Mutating an antibody Fv against a NIPSNAP domain-containing protein

The starting design is an antibody Fv that sits against a helix and the following loop of a NIPSNAP domain-containing protein from Burkholderiales.

Starting design: VH: QVQLQQSGPELVRPGVSVKISCKGSGYTFTDGAIHWVKQSHAESLEWIGVIDPSNGNTNYNQKFKDKATMTVDISSSTAYLELARLTSEDSAIYYCARSRRIQDPPLYWGQGTLVTVSS VL: DIVMTQTPKFLLVSAGDKVTITCKASQSIRFYITWYQQKPGQSPKLLIYYAFVRRTGVPDRFTGSGYGTDFTFTISTVQAEDLAVYFCQQNYSFPFTFGGGTKVEIK

Target, possibly one domain of the protein: MLYEMRTYTLKPGQTARWLDLYEAHALPVLLATEGMTLIGYFRTDVGPLNRVIHIWAYPDLAARTRALESLARNPAWTRDFLPQAHPCLESQENLLMSGVRFSPLQ

The predicted pose of the binder on its target:
Amino acid sequence: MLYEMRTYTLKPGQTARWLDLYEAHALPVLLATEGMTLIGYFRTDVGPLNRVIHIWAYPDLAARTRALESLARNPAWTRDFLPQAHPCLESQENLLMSGVRFSPLQ
Amino acid sequence: QVQLQQSGPELVRPGVSVKISCKGSGYTFTDGAIHWVKQSHAESLEWIGVIDPSNGNTNYNQKFKDKATMTVDISSSTAYLELARLTSEDSAIYYCARSRRIQDPPLYWGQGTLVTVSS
Amino acid sequence: DIVMTQTPKFLLVSAGDKVTITCKASQSIRFYITWYQQKPGQSPKLLIYYAFVRRTGVPDRFTGSGYGTDFTFTISTVQAEDLAVYFCQQNYSFPFTFGGGTKVEIK
């Protein structure tokens, strides 16, 4: 399994709007996308504020590539979600990770 | 080419039990969940429950809890539905269907097994 | 249990007509609704899940919409091969209840 942690820093005051847009327009598309599994979706309560942290699993890197290409061709993603979502976003960081042998997620 | 192959039609008398099989192929059987669905009429679908083959965990529709028992045999990649103490109200087509996750709707359906309870 | 009230029960339409089917949930199911097509003698086939996401290979004349309790399934220009019974199903909470079905016939 390949894991990806995405950390998005949102503009101040945009977290509620981001979560509403994501639930209405992004999450259904992502849950239906082959090769993607949501592990968890979190927001910061203490520490650096205005962040969401979400972790996804893929069978391998090839599956991740196919999933992202599928999203890039999907108008529900490219037309209906991204244009509304991008203005909320200050920055994003992505980490690709492997589970270690004692992790419950490998 | 995920496939679910169900056992053939059953003609049974009231009061007996029947066990329907559903053999999965074209995927790793422990990757996903198996749902069972009853169709009494062309416009009547009822969800019986779901079983996770990886751990044997089940969730039953309460309506069917005393009627239906779901099991799996991982070594043969086969799910089973046992229906107990059959009555004419149990006459229906029974489907098995596979989802990727226990919370997902089933994407792949078996061909159905007709159960007829004759008086 | 979440009750899915599906309307209408029956539609008789001409090829090229727009078909609209609705499902109303007895409580919010957010976007966790699925639409199936069952042609005569066949198993149900998933067309749309998560309210609006079309399964790969499903023609774009089939669409879904809604959030919360009120959901709509549409065939924009119905074809002769669309003769079937259509069902909604919620997958928000167990048990995953179905709507009562809509039989679509083509003149």
């Amino acid at each position: 399994m390949l894991y990806e942690m995405r950390t998005y820093t949102l503009k101040p005051g945009q977290t509620a709007r981001w979560l509403d847009l994501y639930e209405a327009h992004a999450l259904p598309v992502l849950l239906a996308t082959e090769g993607m599994t949501l592990i968890g979706y979190f927001r910061t309560d203490v520490g650096p504020l205005n962040r969401v942290i979400h972790i996804w699993a893929y069978p391998d890197l090839a599956a991740r590539t196919r999933a992202l290409e599928s999203l890039a061709r999907n108008p529900a993603w490219t037309r209906d979600f991204l244009p509304q979502a991008h203005p909320c976003l200050e920055s994003q960081e992505n980490l690709l990770m492997s589970g270690v042998r004692f992790s419950p997620l490998q | 080419q995920v496939q679910l192959q169900q056992s053939g039609p059953e003609l049974v008398r009231p009061g007996v039990s029947v066990k329907i099989s559903c053999k999965g192929s074209g995927y790793t059987f422990t990757d996903g969940a198996i749902h069972w669905v009853k169709q009494s009429h062309a416009e009547s679908l009822e969800w019986i429950g779901v079983i996770d083959p990886s751990n044997g965990n089940t969730n039953y529709n309460q309506k069917f809890k005393d009627k239906a028992t779901m099991t799996v045999d991982i070594s043969s990649s086969t799910a089973y539905l046992e229906l107990a103490r059959l009555t004419s109200e149990d006459s229906a087509i029974y489907y098995c269907a596979r989802s990727r996750r226990i919370q997902d709707p089933p994407l792949y359906w078996g061909q159905g097994t007709l159960v007829t309870v004759s008086s | 249990d979440i009750v899915m009230t599906q309307t209408p029960k029956f539609l008789l339409v001409s090829a090229g007509d727009k078909v609209t089917i609705t499902c109303k949930a007895s409580q919010s199911i957010r976007f966790y609704i699925t639409w199936y097509q069952q042609k005569p003698g066949q198993s149900p086939k998933l067309l749309i899940y998560y309210a609006f996401v079309r399964r790969t290979g499903v023609p774009d004349r089939f669409t879904g919409s809604g959030y919360g309790t009120d959901f709509t399934f549409t065939i924009s220009t119905v074809q002769a091969e669309d003769l079937a019974v259509y069902f909604c199903q919620q997958n928000y909470s167990f048990p995953f209840t179905f709507g009562g079905g809509t039989k679509v016939e083509i003149k």

Numbering is sequential along each chain, and antibody residues are marked heavy or light. Light Phe31, Tyr49, Tyr50, Phe52 and Val53 cover a largely nonpolar helical face that includes target Leu27, Pro28, Val29, Leu31 and Ala32. Light Arg30 and Tyr67 make polar contacts with target Glu23, while heavy Arg100 and Arg101 hydrogen-bond to the backbone near the helix's end.

Every structure and effect on binding here comes from computation, not experiment. Each variant is built on the baseline, the best design so far.

1. Q: Heavy Arg100 hydrogen-bonds to the backbone of target Leu31 and Thr33, and light Phe52 rests on target His25, Pro28 and Val29. What does heavy R100N + light F52Y do?

A: Predicted binding is much weaker, with no reliable placement on the target, so the baseline stays. Asparagine may be too short to reach the backbone, though tyrosine's added hydroxyl could also matter.

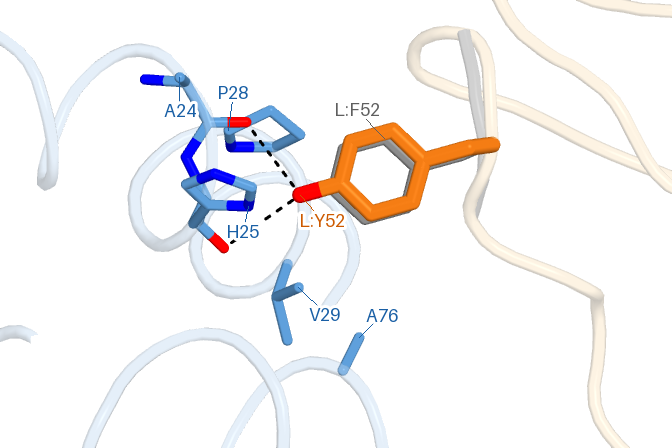
Light F52Y is shown with the old side chain gray, the new one orange, and target residues including His25, Pro28 and Val29 blue. Throughout, dashed lines are the polar contacts of just the one model drawn; the discussion ignores those that don't recur across predictions.

2. Q: Heavy Gln103 and Pro106, in CDR-H3, have no lasting target contact. How does heavy Q103M + P106L fare?

A: It is inferior by the score and is dropped. Its placement is uncertain and contacts offer no explanation, although losing proline may loosen the loop.

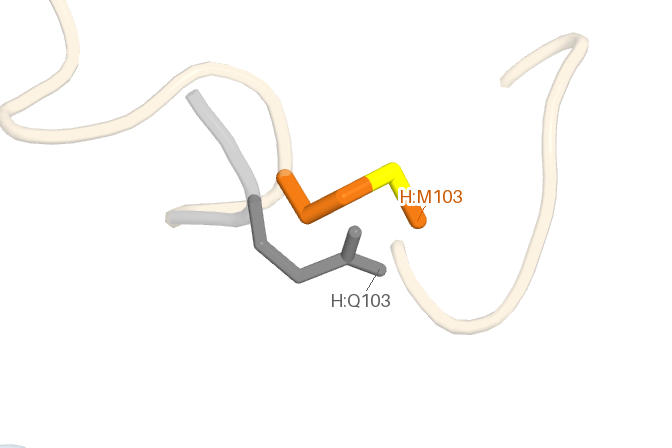
Heavy Q103M is shown, with no target residue near enough to draw.

3. Q: Heavy Arg101 bonds to the backbone of target Leu31, and light Phe52 lies over target Pro28 and its neighbours. What follows from heavy R101P + light F52D?

A: Computed binding goes down sharply, and the baseline is kept. No dependable complex emerges. Proline cannot donate a hydrogen bond and aspartate brings charge to a nonpolar patch, so either could be responsible.

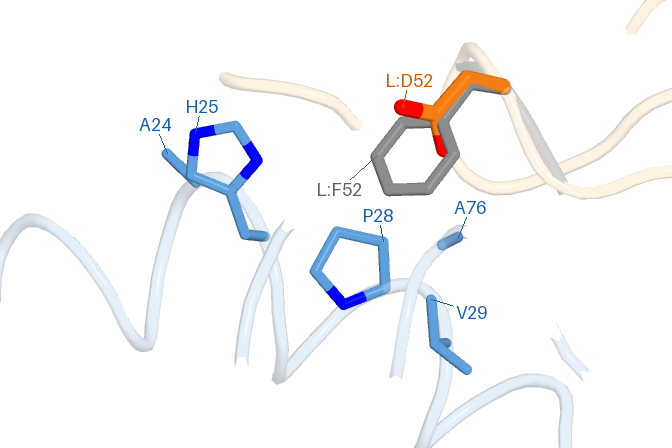
Light F52D is overlaid on the earlier design's pose beside target His25, Pro28 and Val29.

4. Q: Framework residue light Tyr49 touches target Ala32 and bonds to its backbone, while light Val53 in CDR-L2 meets target Pro28, Val29 and Ala32. What about light Y49E + V53I?

A: Predicted affinity increases, making this the baseline. Light Glu49 still touches Ala32 without the hydrogen bond, and light Ile53 keeps valine's partners. Heavy Arg98 gains a salt bridge to target Glu34, heavy Arg100 and Arg101 settle against target Ala32 and Thr37 respectively, and light Phe52 loses target Val29. Isoleucine may fill the patch better, and glutamate may help orient the heavy arginines, but neither mutation is tested alone.

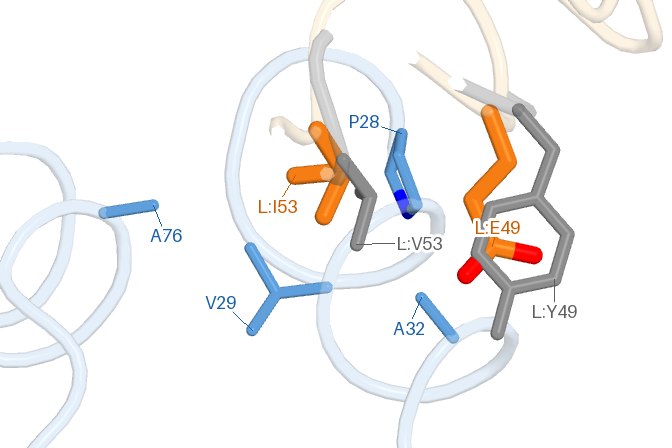
Light Y49E + V53I is shown with target Pro28, Val29, Ala32 and Ala76.

5. Q: Heavy Arg100 now bonds to the backbone of target Leu31 and leans on Ala32 and Glu34, while heavy Asp104 only grazes Leu31. What does heavy R100N + D104V do?

A: The variant is far inferior by the score and is discarded. Its binding geometry is unresolved. A second setback involving R100N suggests that arginine's reach matters, though both include another mutation.

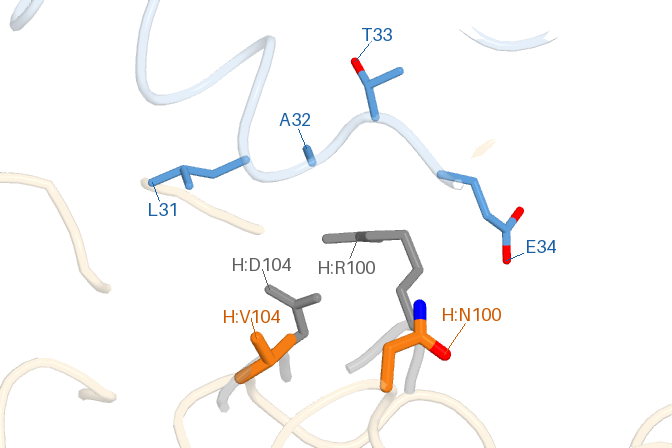
Heavy R100N + D104V is shown with target Leu31, Ala32, Thr33 and Glu34.

6. Q: Target Leu31 is brushed by heavy Asp104 and contacted by light Tyr32 of CDR-L1. How does heavy D104K + light Y32A compare?

A: Predicted affinity decreases greatly, leaving the baseline in place. The antibody finds no convincing position. Alanine removes an aromatic contact, and lysine may bring repulsion into an arginine-rich loop.

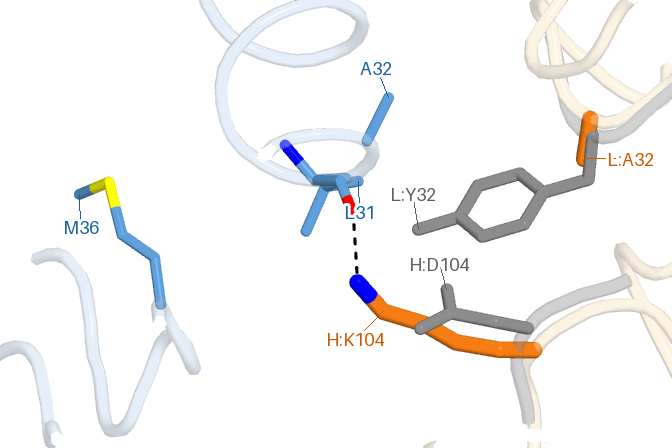
Heavy D104K + light Y32A is shown with target Leu31, Ala32 and Met36.

7. Q: Heavy Arg98 pairs with target Glu34, and light Tyr50 covers target Pro28, Leu31 and Ala32. What happens with heavy R98F + light Y50L?

A: Computed binding goes down steeply, and neither mutation is kept. The new contacts are uncertain, but phenylalanine cannot form the salt bridge, and leucine probably covers the helix less well than a broad ring.

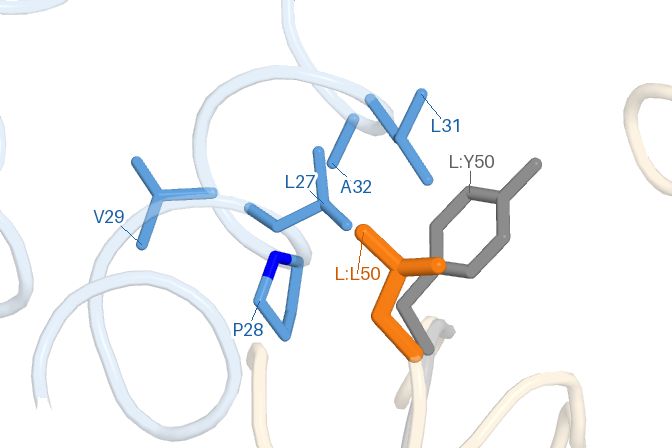
Light Y50L is overlaid on the earlier design's pose beside target Pro28, Leu31 and Ala32.

8. Q: Heavy Arg100 bonds to the target backbone at Leu31, and light Phe31 spans target Glu23, Leu27, Pro28 and Leu31. What is the effect of heavy R100L + light F31N?

A: The baseline holds, as predicted binding is far weaker, with no trustworthy pose. Leucine's side chain cannot hydrogen-bond and asparagine offers little nonpolar surface, so each plausibly mismatches its site.

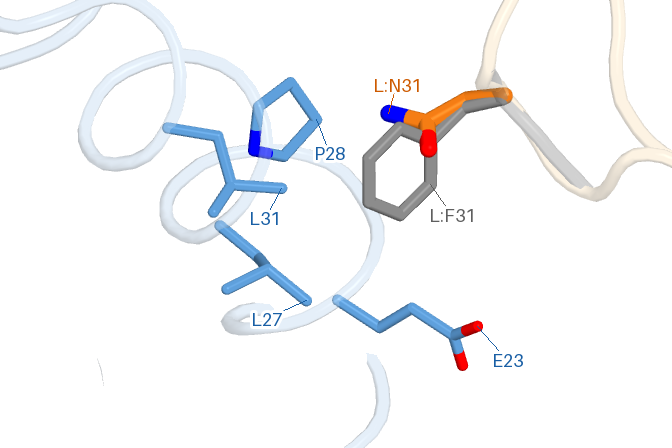
Light F31N is overlaid on the earlier design's pose beside target Glu23, Leu27, Pro28 and Leu31.

9. Q: Heavy Asp104 skims target Leu31, and light Tyr32 presses against it. How does heavy D104E + light Y32F fare?

A: By the score it is greatly inferior, so it is set aside. No clear arrangement is predicted, and the contacts do not explain so large a loss from such conservative changes. Aspartate's length or tyrosine's hydroxyl may support the loop shapes.

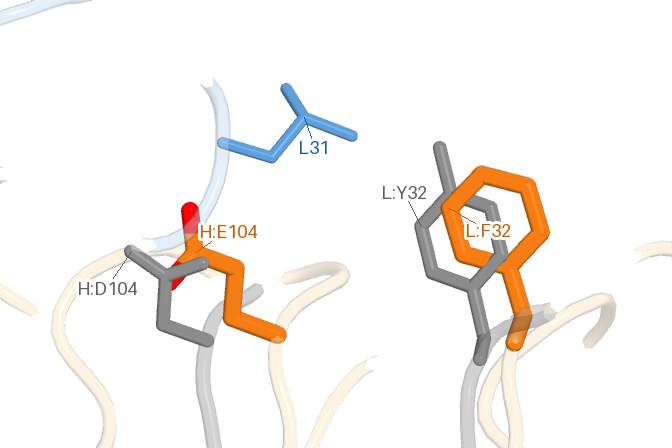
Heavy D104E + light Y32F is shown with target Leu31.

10. Q: Heavy Arg101 touches target Leu31 and Thr37 and bonds to the Leu31 backbone, while light Phe52 rests on target Pro28. What does heavy R101N + light F52W do?

A: Predicted binding is stronger, and both mutations enter the baseline. Light Trp52 reaches target Pro28, Val29 and Ala76, whereas heavy Asn101 loses the hydrogen bond and merely brushes Thr37. The larger ring's coverage likely outweighs that loss.

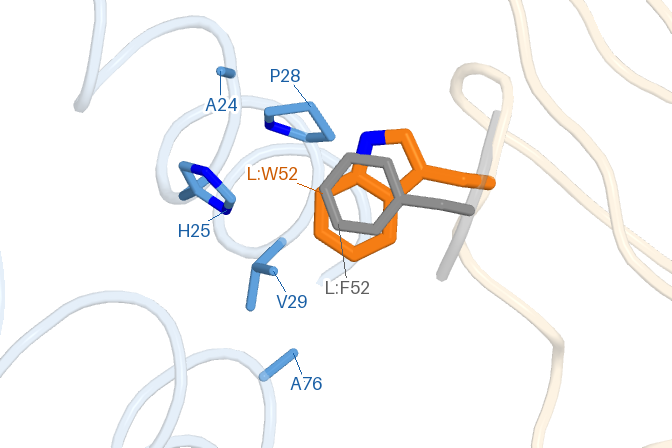
Light F52W is shown with target residues including Pro28, Val29 and Ala76.

11. Q: Light Arg30 forms a salt bridge with target Glu23, and light Tyr50 and Ile53 share target Pro28 and Ala32. What comes of light R30A + Y50R + I53L?

A: Predicted affinity decreases markedly, and the variant is dropped. It cannot be placed with confidence. Removing a salt bridge, putting charge on the nonpolar face and changing side-chain branching could all contribute.

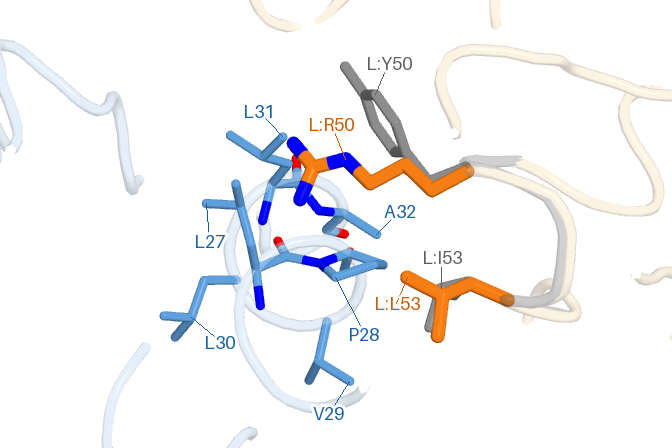
Light Y50R + I53L is overlaid on the earlier design's pose beside target Pro28, Val29, Leu31 and Ala32.

12. Q: Heavy Arg100 bonds to the backbone of target Leu31 and Ala32, light Tyr32 touches Leu31, and light Ile53 meets target Pro28, Val29 and Ala32. What about heavy R100K + light Y32T + light I53L?

A: Computed binding goes down a long way, so the baseline remains. Heavy Lys100 bonds to the backbone of target Leu31, Thr33 and Met36, and heavy Asn101 gains a hydrogen bond to target Thr37. However, light Thr32 makes no stable contact, light Leu53 keeps only target Val29, and light Trp52 loses Val29. The added hydrogen bonds apparently cannot replace the lost packing.

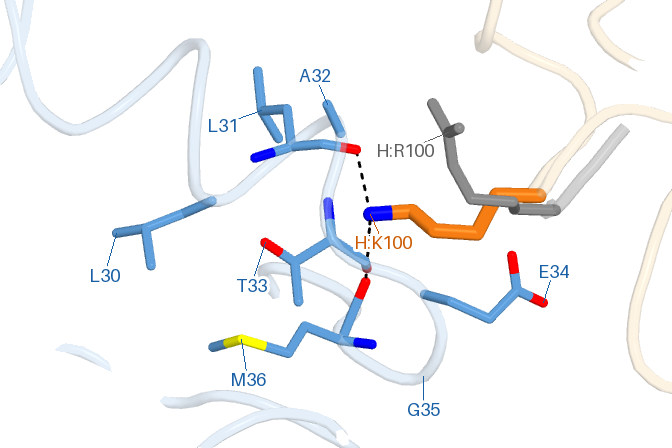
Heavy R100K is shown with target Leu30 through Met36.

13. Q: Light Tyr32 lies against target Leu31, and light Trp52 against target Pro28, Val29 and Ala76. How does light Y32R + W52F compare?

A: It is far inferior by the score and is not retained. Light Arg32 hardly reaches Leu31, and light Phe52 contacts only Pro28. Reduced nonpolar coverage at both sites is the likely cause.

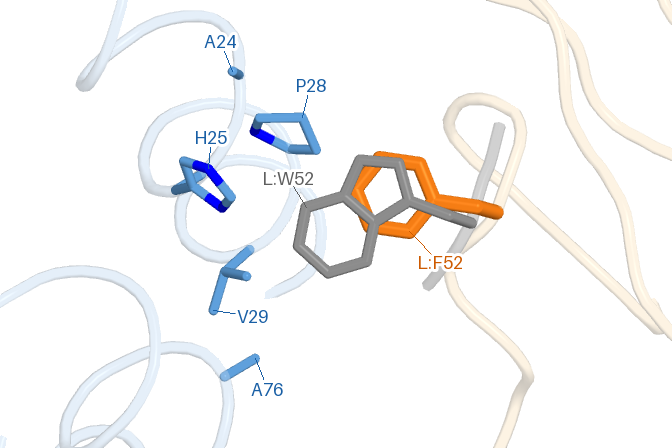
Light W52F is shown with target residues including Pro28, Val29 and Ala76.

14. Q: Heavy Asp31, in CDR-H1, and heavy Pro106 lack steady target contacts, while heavy Asn101 grazes target Thr37. What does heavy D31N + N101R + P106M do?

A: Computed binding goes up, and this becomes the baseline. Heavy Asn31 meets target Pro59. The restored heavy Arg101 bonds to the backbone of target Leu31 and Met36 and lies against Leu31 and Thr37, while heavy Met106 has no lasting contact. Arginine's reach and the Pro59 contact probably help, though the contributions cannot be separated.

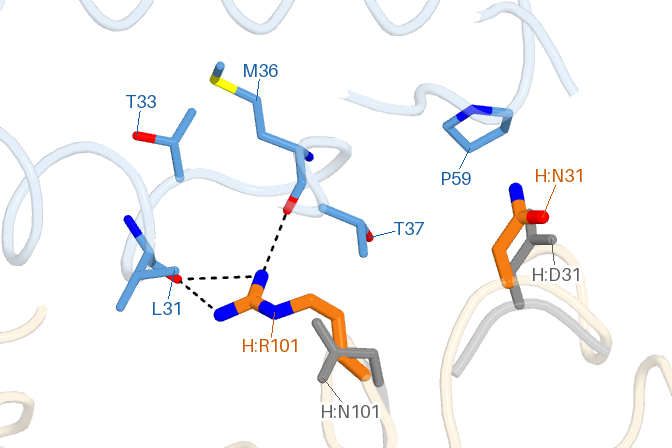
Heavy D31N + N101R is shown with target residues including Leu31, Met36, Thr37 and Pro59.

15. Q: Light Tyr32 contacts target Leu31, and light Glu49 contacts target Ala32. What results from light Y32R + E49Y?

A: Predicted binding is much weaker, and the baseline stands. Light Arg32 only skims Leu31, while light Tyr49 keeps Ala32. Heavy Asn31 loses target Pro59, heavy Arg98 its salt bridge, and heavy Arg100 its bond to the Ala32 backbone. That bridge appears with light Glu49 and disappears here, suggesting indirect support, but Y32R may share the blame.

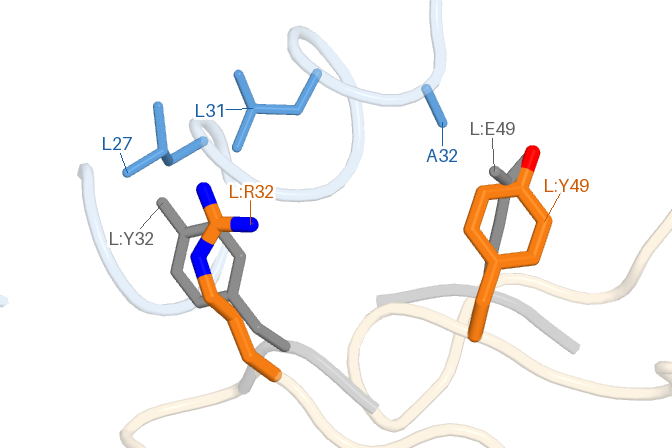
Light Y32R + E49Y is shown with target Leu27, Leu31 and Ala32.

The best design overall is variant 14, which differs from the start by heavy D31N + P106M and light Y49E + F52W + V53I. Its predicted binding is far stronger than the starting design's, and its interface is modelled with confidence.

Final design: VH: QVQLQQSGPELVRPGVSVKISCKGSGYTFTNGAIHWVKQSHAESLEWIGVIDPSNGNTNYNQKFKDKATMTVDISSSTAYLELARLTSEDSAIYYCARSRRIQDPMLYWGQGTLVTVSS VL: DIVMTQTPKFLLVSAGDKVTITCKASQSIRFYITWYQQKPGQSPKLLIEYAWIRRTGVPDRFTGSGYGTDFTFTISTVQAEDLAVYFCQQNYSFPFTFGGGTKVEIK

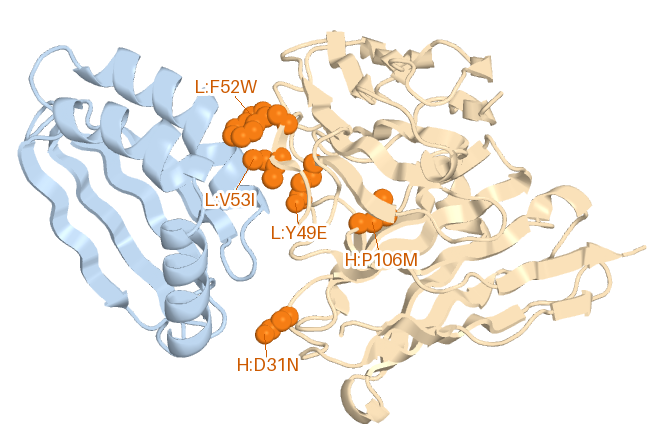
The whole final complex is shown with the target pale blue, the binder pale orange, and side chains that differ from the start as orange spheres.

The predictions favor broad nonpolar coverage of the target helix from Leu27 to Ala32: aromatic rings at light 31, 32 and 50, tryptophan at light 52 and isoleucine at light 53. Around that patch they favor long, positive side chains, with heavy Arg100 and Arg101 bonding to the target backbone, heavy Arg98 pairing with target Glu34, and light Arg30 joining light Tyr67 at target Glu23. Light Glu49 appears to support this arrangement, and heavy Asn31 extends it to target Pro59.

They disfavor shrinking the rings or replacing them with charged residues, shortening heavy Arg100, and trading packing for hydrogen bonds. Even conservative changes to heavy Asp104 and light Tyr32 together are costly by the score. Because every variant combines mutations, each single-position preference remains an inference.